The target, a globin from an unclassified Phenylobacterium: MSDLVAQSLEAVAEKVGDPGSRIYARLFAAFPDMEPLFWRDASGSIRGEMLAVAFQCLLDLDGAYAENFIRAERLNHDGFGVDPVAFQSFFPIVMETCREILADDWTGEMQTAWDQRLRRIAALTLGGA

The starting design, a 68-residue minibinder: QSRVERYFEQYIEANEELSELLKEIRKDPSITPEEKQEAAQVFLRLFVLLTRILRELMAEEAAEEAAQ

The two are predicted to dock like this:
């Protein structure tokens, strides 16, 4: 199976390198109550590690531990008082950021692959295992 | 059961307990906002470190399986 989500992420990295700052800017614009959680993350390492988990889930959703990572992230965000809607919006925000970066290089086939991947992730975050 | 599976089970249990403690801390008016923020930050750093360790162990498992 071609993995257009992986191809999109490779193209993003080639074009801008790490899209993390753009992803978190979009997240905080949509959910400003999340920004104070990172006020002591001066190096950005906490945000970077959380994004690495998100990319791993996007790229290896059939992996043995994908559901465990998603469940752990959901529990963590619940502990911090993060609105479930904000938690559920993280992966769509990643997609929107990648689409914006790729611009004319974003294809309808990419959109379809991302929509399918995000529906699978949403099912894991809502249903739990 | 693999080592990674055991660690994930323990991690989920710990996260559940700590999440409940953080919720109680947030509600407690005798705890200062700074203390509430610091408690959350320490847990977040621990959580991120443990998640990274689990990701590294998963990568080792996958590499061993691919080499066989």

The binder laid two helices across a mostly helical site. The target's Tyr65 and Phe69 formed an aromatic patch at one end, while Ile46, Ala72, Leu75 and Asn76 lined the middle. At the other end lay Gly79, Phe80 and a loop carrying Trp39 and Arg40. All structures here were computed, so every effect on binding is a prediction, not a measurement.

## Design 1: R26D

The binder's Arg26, in helix 1, hydrogen-bonded to the backbone of the target's Gly79 and rested against Phe80. Swapping it for aspartate was expected to hurt, and the starting design remained the incumbent. No reliable bound arrangement emerged, but aspartate plausibly lacked both the reach and the hydrogen-bond donors of arginine.

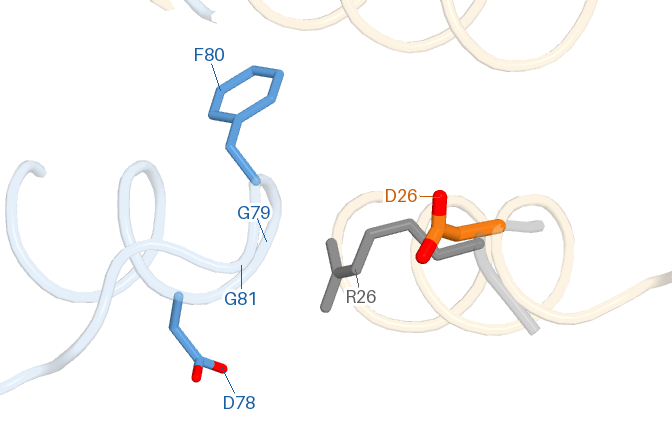
R26D beside target Asp78, Gly79, Phe80 and Gly81, with the old side chain gray, the new one orange and target residues blue. These views use one predicted model apiece and draw its polar contacts as dashes; the text follows the consensus of the predictions, so the two can differ.

## Design 2: R26Y

Tyrosine took the place of the same arginine, next to the target's Gly79 and Phe80. The result was expected to be a weaker binder, and its placement on the target was also uncertain. Neither an acid nor an aromatic ring stood in for arginine, suggesting that a long, flexible donor suited this spot.

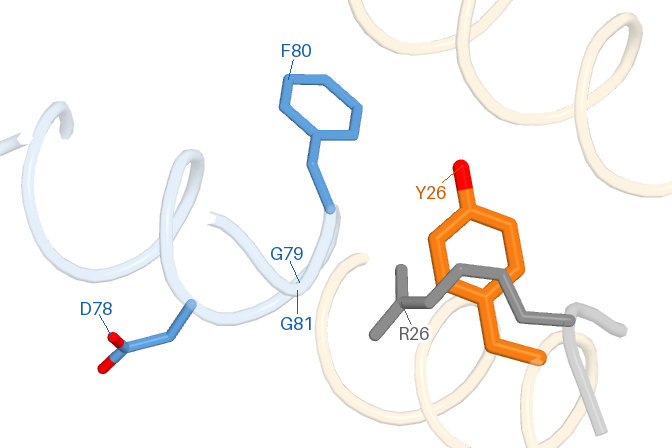
R26Y near target Asp78, Gly79, Phe80 and Gly81.

## Design 3: E5S

Early in helix 1, the binder's Glu5 leaned on the target's Tyr65. Shortening it to serine was expected to make little difference, so the incumbent stayed. Serine only grazed the ring, hinting that this contact mattered little. Elsewhere, binder Glu20 came close to the similarly charged target Asp78.

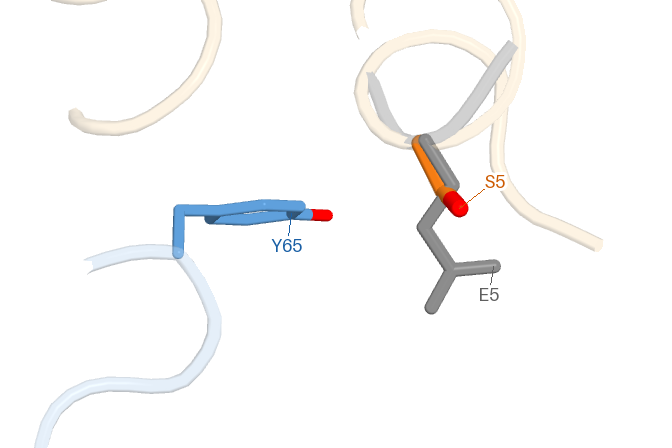
E5S next to target Tyr65.

## Design 4: E16V

Valine replaced the binder's Glu16, which lay against the target's Leu75 from helix 1. Predicted binding held steady, and the edit was not kept. Valine still touched Leu75, apparently gaining little from being more hydrophobic. Binder Glu20 again approached target Asp78, and binder Arg55 lost contact with target Ala52.

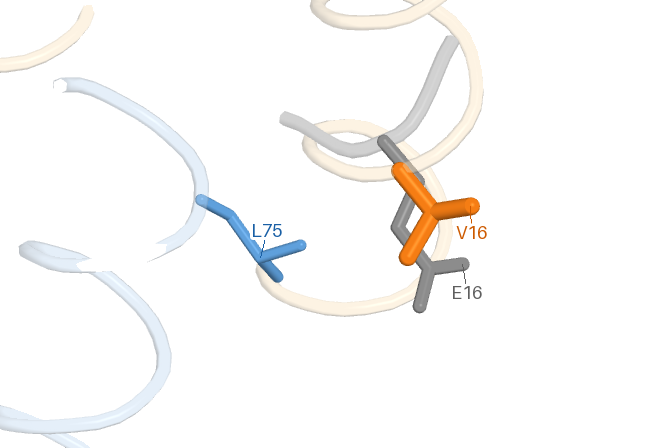
E16V next to target Leu75.

## Design 5: F43W

In helix 2, the binder's Phe43 met the target's Phe80. Enlarging it to tryptophan was expected to neither help nor hurt, and phenylalanine stayed. The bigger ring reached target Asn76 as well as Phe80, while binder Glu20 drew near target Asp78. The smaller ring may already have supplied the useful packing.

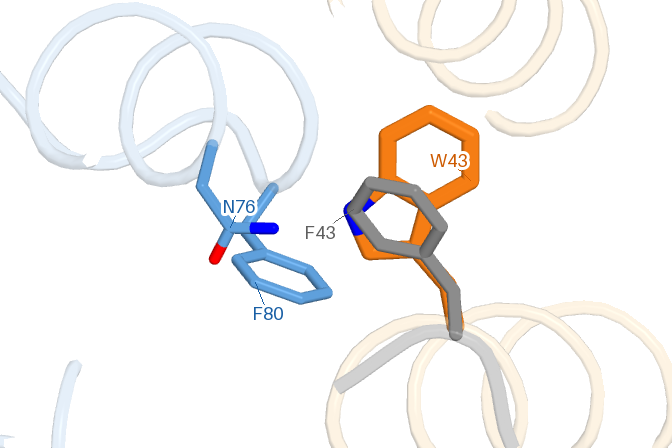
F43W with target Asn76 and Phe80.

## Design 6: E5R

This edit reversed the charge of binder Glu5, the neighbor of target Tyr65. The design was expected to bind about as well as the incumbent and was set aside. Arginine preserved the ring contact, so the sign of the charge seemed unimportant here.

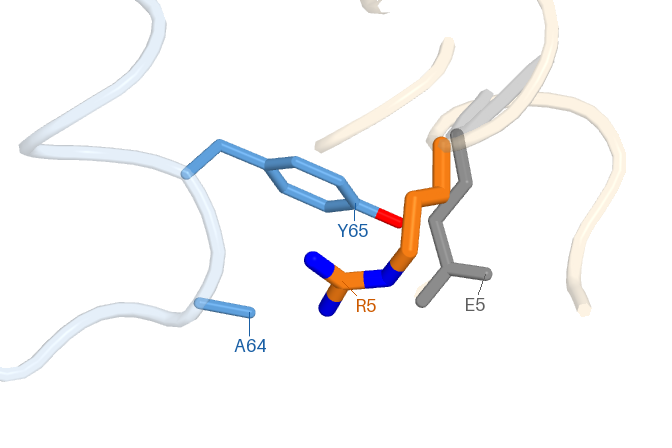
E5R beside target Ala64 and Tyr65.

## Design 7: E5Q

Glutamine offered a neutral version of binder Glu5 against target Tyr65. No real change in binding was expected, and the incumbent stood. The contact persisted. With serine, arginine and glutamine all comparable to glutamate, position 5 looked tolerant of both size and charge.

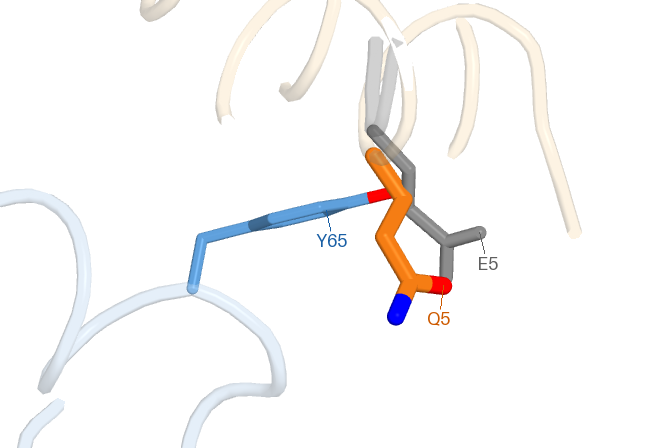
E5Q beside target Tyr65.

## Design 8: Q41D

The binder's Gln41, in helix 2, rested against Arg40 in the target's loop. Changing it to aspartate was expected to help, and this design became the incumbent.

Asp41 kept the Arg40 contact, and binder Gln37 gained a backbone hydrogen bond to target Trp39. A negative charge near arginine may have been favorable, although no salt bridge appeared between them, or the shorter side chain may have let the loop settle closer. The gain came despite binder Glu20 nearing target Asp78.

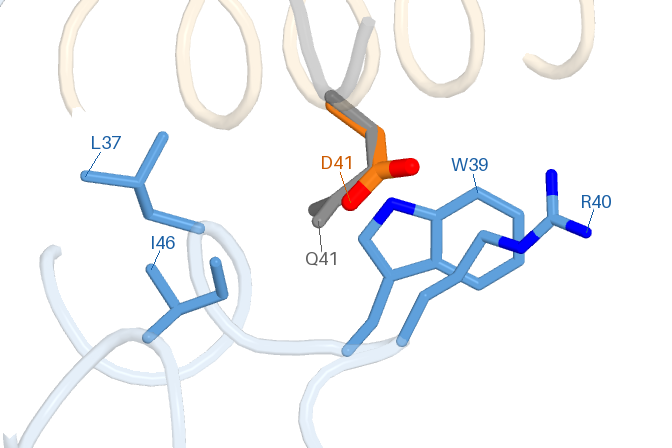
Q41D among target Leu37, Trp39, Arg40 and Ile46.

## Design 9: M58V

Late in helix 2, the binder's Met58 touched the target's Tyr65 and Phe69. The valine version was expected to be a stronger binder, so M58V joined Q41D in the incumbent.

Val58 reached both rings, and binder Leu54 now met Phe69 too, though binder Arg52 stopped packing against target Glu49. A compact, less flexible side chain probably let the helix sit more snugly on the aromatic patch.

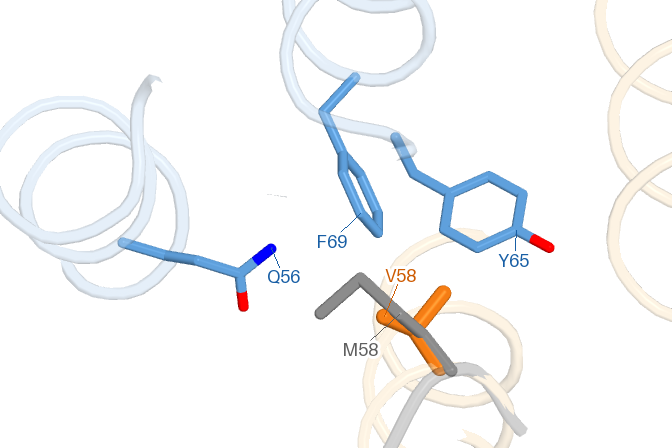
M58V with target Gln56, Tyr65 and Phe69.

## Design 10: L44N

The binder's Leu44, in helix 2, nestled among the target's Phe38, Ile46 and Phe80. Asparagine was expected to hurt here and was not carried forward. It retained Ile46 and Phe80 but lost Phe38, and a polar amide likely fitted poorly in such oily surroundings. Binder Glu38 also lost its salt bridge to target Arg40, while new polar contacts to target Glu49 evidently did not compensate.

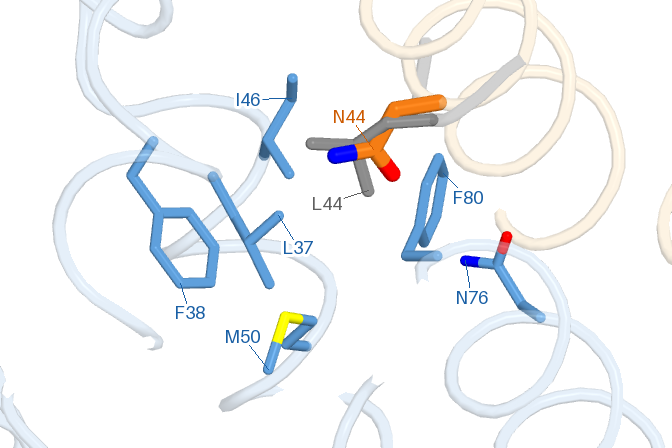
L44N amid target Phe38, Ile46, Met50 and Phe80.

## Design 11: I12V

From helix 1, the binder's Ile12 contacted the target's Arg71 and Ala72. Trimming it to valine was expected to give a weaker binder, leaving the incumbent in place. Val12 touched only Arg71, and binder Glu16 lost a salt bridge to that arginine. In this setting, those losses may have outweighed a new hydrogen bond from binder Asn15 to the backbone of target Ala72.

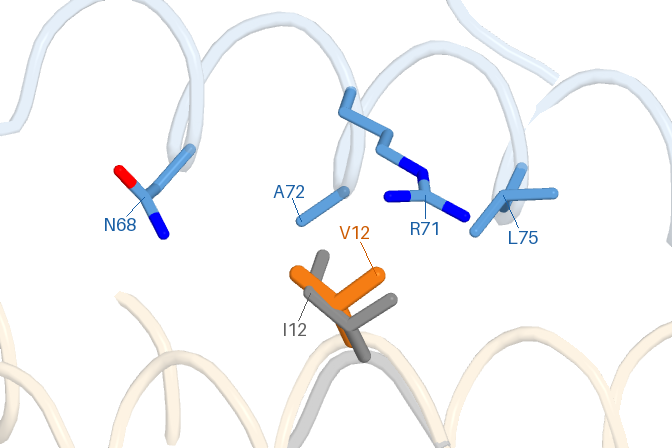
I12V with target Asn68, Arg71, Ala72 and Leu75.

## Design 12: F47L

Midway along helix 2, the binder's Phe47 lay against the target's Asn76 and Phe80. Substituting leucine was expected to hurt badly, and the edit was dropped. Leu47 still met Asn76 but no longer reached Phe80. Hydrophobicity alone seemed insufficient, and the ring's length and flat face probably mattered.

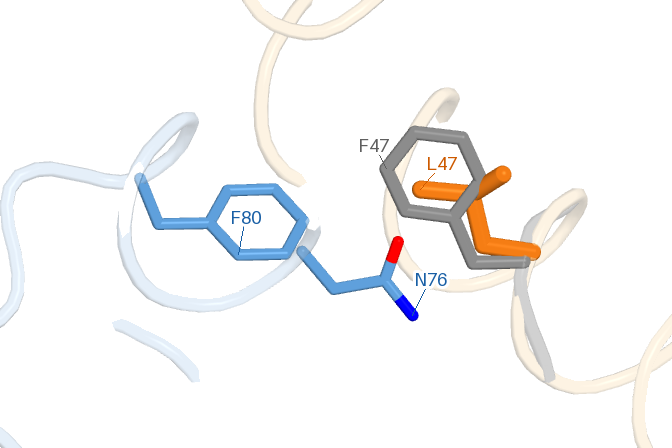
F47L beside target Asn76 and Phe80.

## Design 13: S19Y

The binder's small Ser19, in helix 1, hydrogen-bonded to the backbone of target Leu75. With tyrosine there, the design was expected to be a weaker binder, so serine stayed.

Tyr19 spread over the target's Leu75, Asn76, Gly79 and Phe80 and hydrogen-bonded to Asn76. However, the original backbone bond vanished, and binder Leu22 lost touch with target Gly79. Despite its broader contact, the bulky ring may have disturbed a close fit.

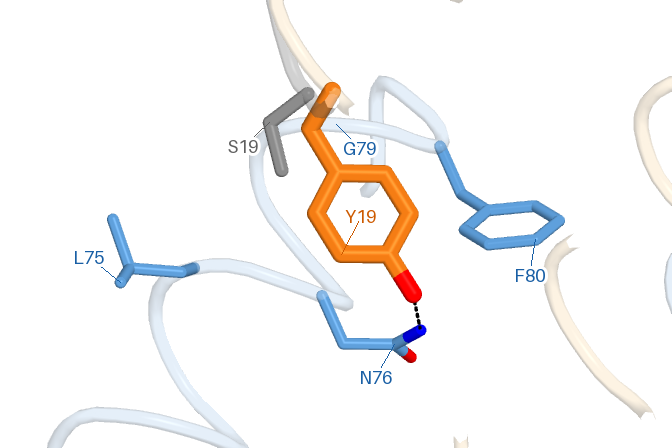
S19Y with target Leu75, Asn76, Gly79 and Phe80.

## Design 14: F8M

In helix 1, the binder's Phe8 sat against the target's Tyr65, Asn68 and Phe69. Methionine was expected to help greatly, and F8M entered the incumbent alongside Q41D+M58V.

Met8 kept the same partners, but its neighbors gained new ones. Binder Tyr11 reached target Phe69, binder Ile12 met target Asn68, and binder Asn15 touched target Ala72. A flexible chain in place of a rigid ring likely allowed this stretch of helix to settle onto the target.

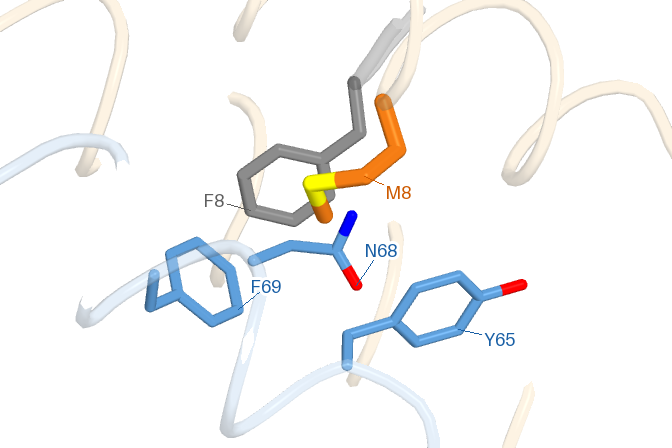
F8M against target Tyr65, Asn68 and Phe69.

## Design 15: L44N

Asparagine replaced binder Leu44 in the new incumbent, where leucine still contacted the target's Phe38, Ile46 and Phe80. This design was expected to be a much weaker binder and was discarded. The Phe38 contact disappeared again. Binder Asn15 also lost its hold on target Ala72 and Asn76, and binder Gln37 its backbone bond to target Trp39. Added contacts to target Glu49 again seemed a poor trade for hydrophobic packing.

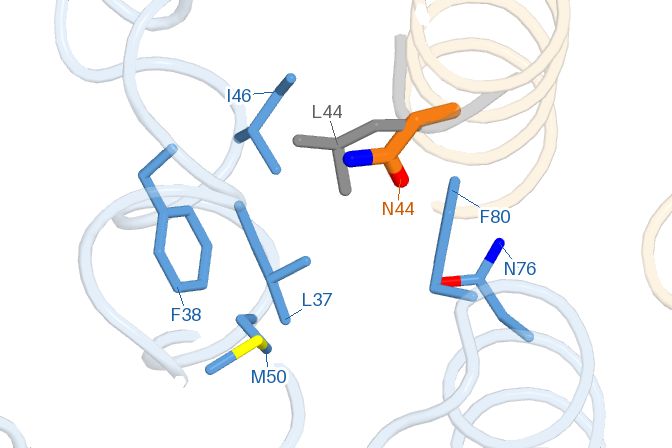
L44N surrounded by target Phe38, Ile46, Asn76 and Phe80.

## Design 16: L22T

The binder's Leu22, in helix 1, covered the target's Gly79 and Phe80. Threonine was expected to hurt, and the incumbent held. The shorter, more polar residue reached only Gly79, making the loss of Phe80 a likely cause. Other contacts shifted too: binder Asn15 let go of target Ala72 and Asn76, while binder Gln37 gained hydrogen bonds to target Leu37 and Trp39.

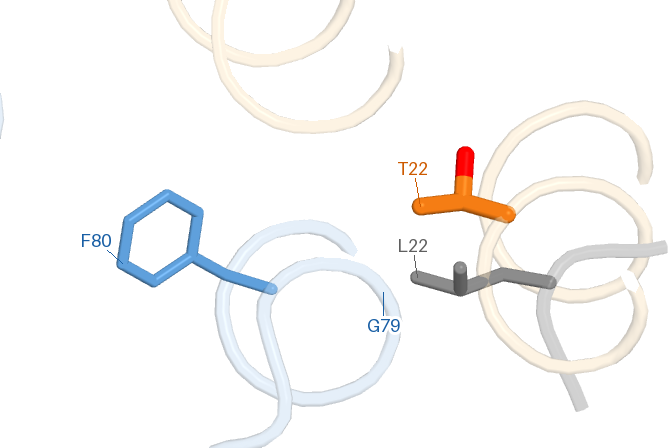
L22T beside target Gly79 and Phe80.

## Design 17: I12V

With Met8 present, binder Ile12 touched the target's Asn68, Arg71 and Ala72. Shortening it to valine was expected to leave binding about the same, and isoleucine was retained. Val12 again lost Ala72 but held Asn68 and Arg71, while binder Asn15 slipped off target Leu75. The added packing around Met8 may have cushioned an edit that had earlier been expected to hurt.

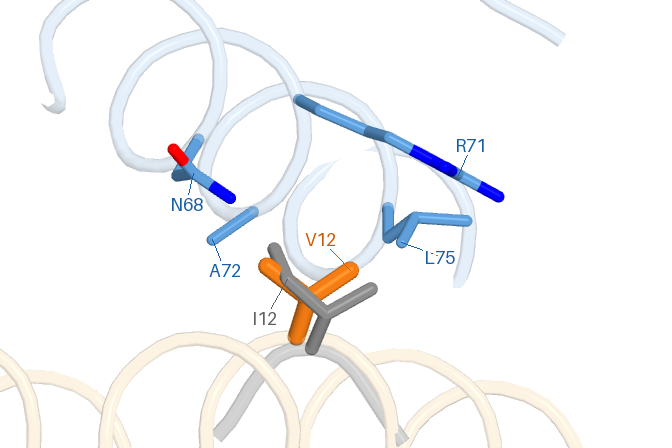
I12V near target Asn68, Arg71, Ala72 and Leu75.

## The final design and the target's preferences

The best design carried F8M+Q41D+M58V and was expected to be a far stronger binder than the start, with a confidently modeled interface.

Its sequence: QSRVERYMEQYIEANEELSELLKEIRKDPSITPEEKQEAADVFLRLFVLLTRILRELVAEEAAEEAAQ

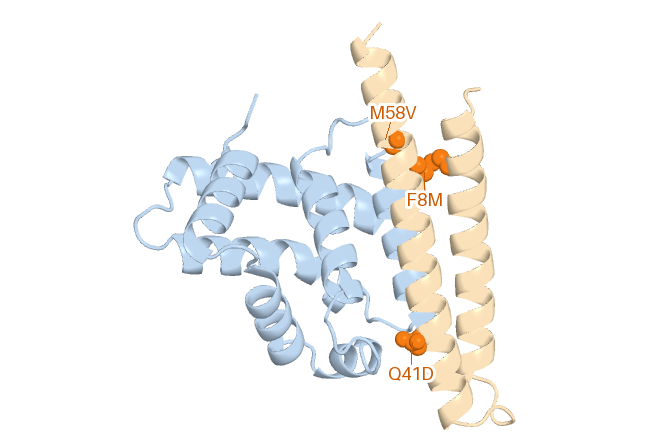
The final complex, with the target pale blue, the binder pale orange and the side chains from F8M+Q41D+M58V as orange spheres.

Against the target's Tyr65 and Phe69, the predictions favored flexible or compact hydrophobic side chains: methionine at binder position 8 and valine at 58. Beside target Arg40, they favored a short acidic residue at binder position 41.

Around target Phe80, they favored keeping the binder's aromatic Phe47, its hydrophobic Leu44 and Leu22, and its backbone-bonding Ser19 and Arg26. Binder position 5 was tolerant, the substitutions tried at 16 and 43 were neutral, and isoleucine was the safer choice at 12.

The predictions argued against polar residues at binder positions 22 and 44, a bulky ring at 19, replacing the arginine at 26, and removing the ring at 47. Overall, they favored side chains that let their neighbors fit, more than those that simply touched more of the target.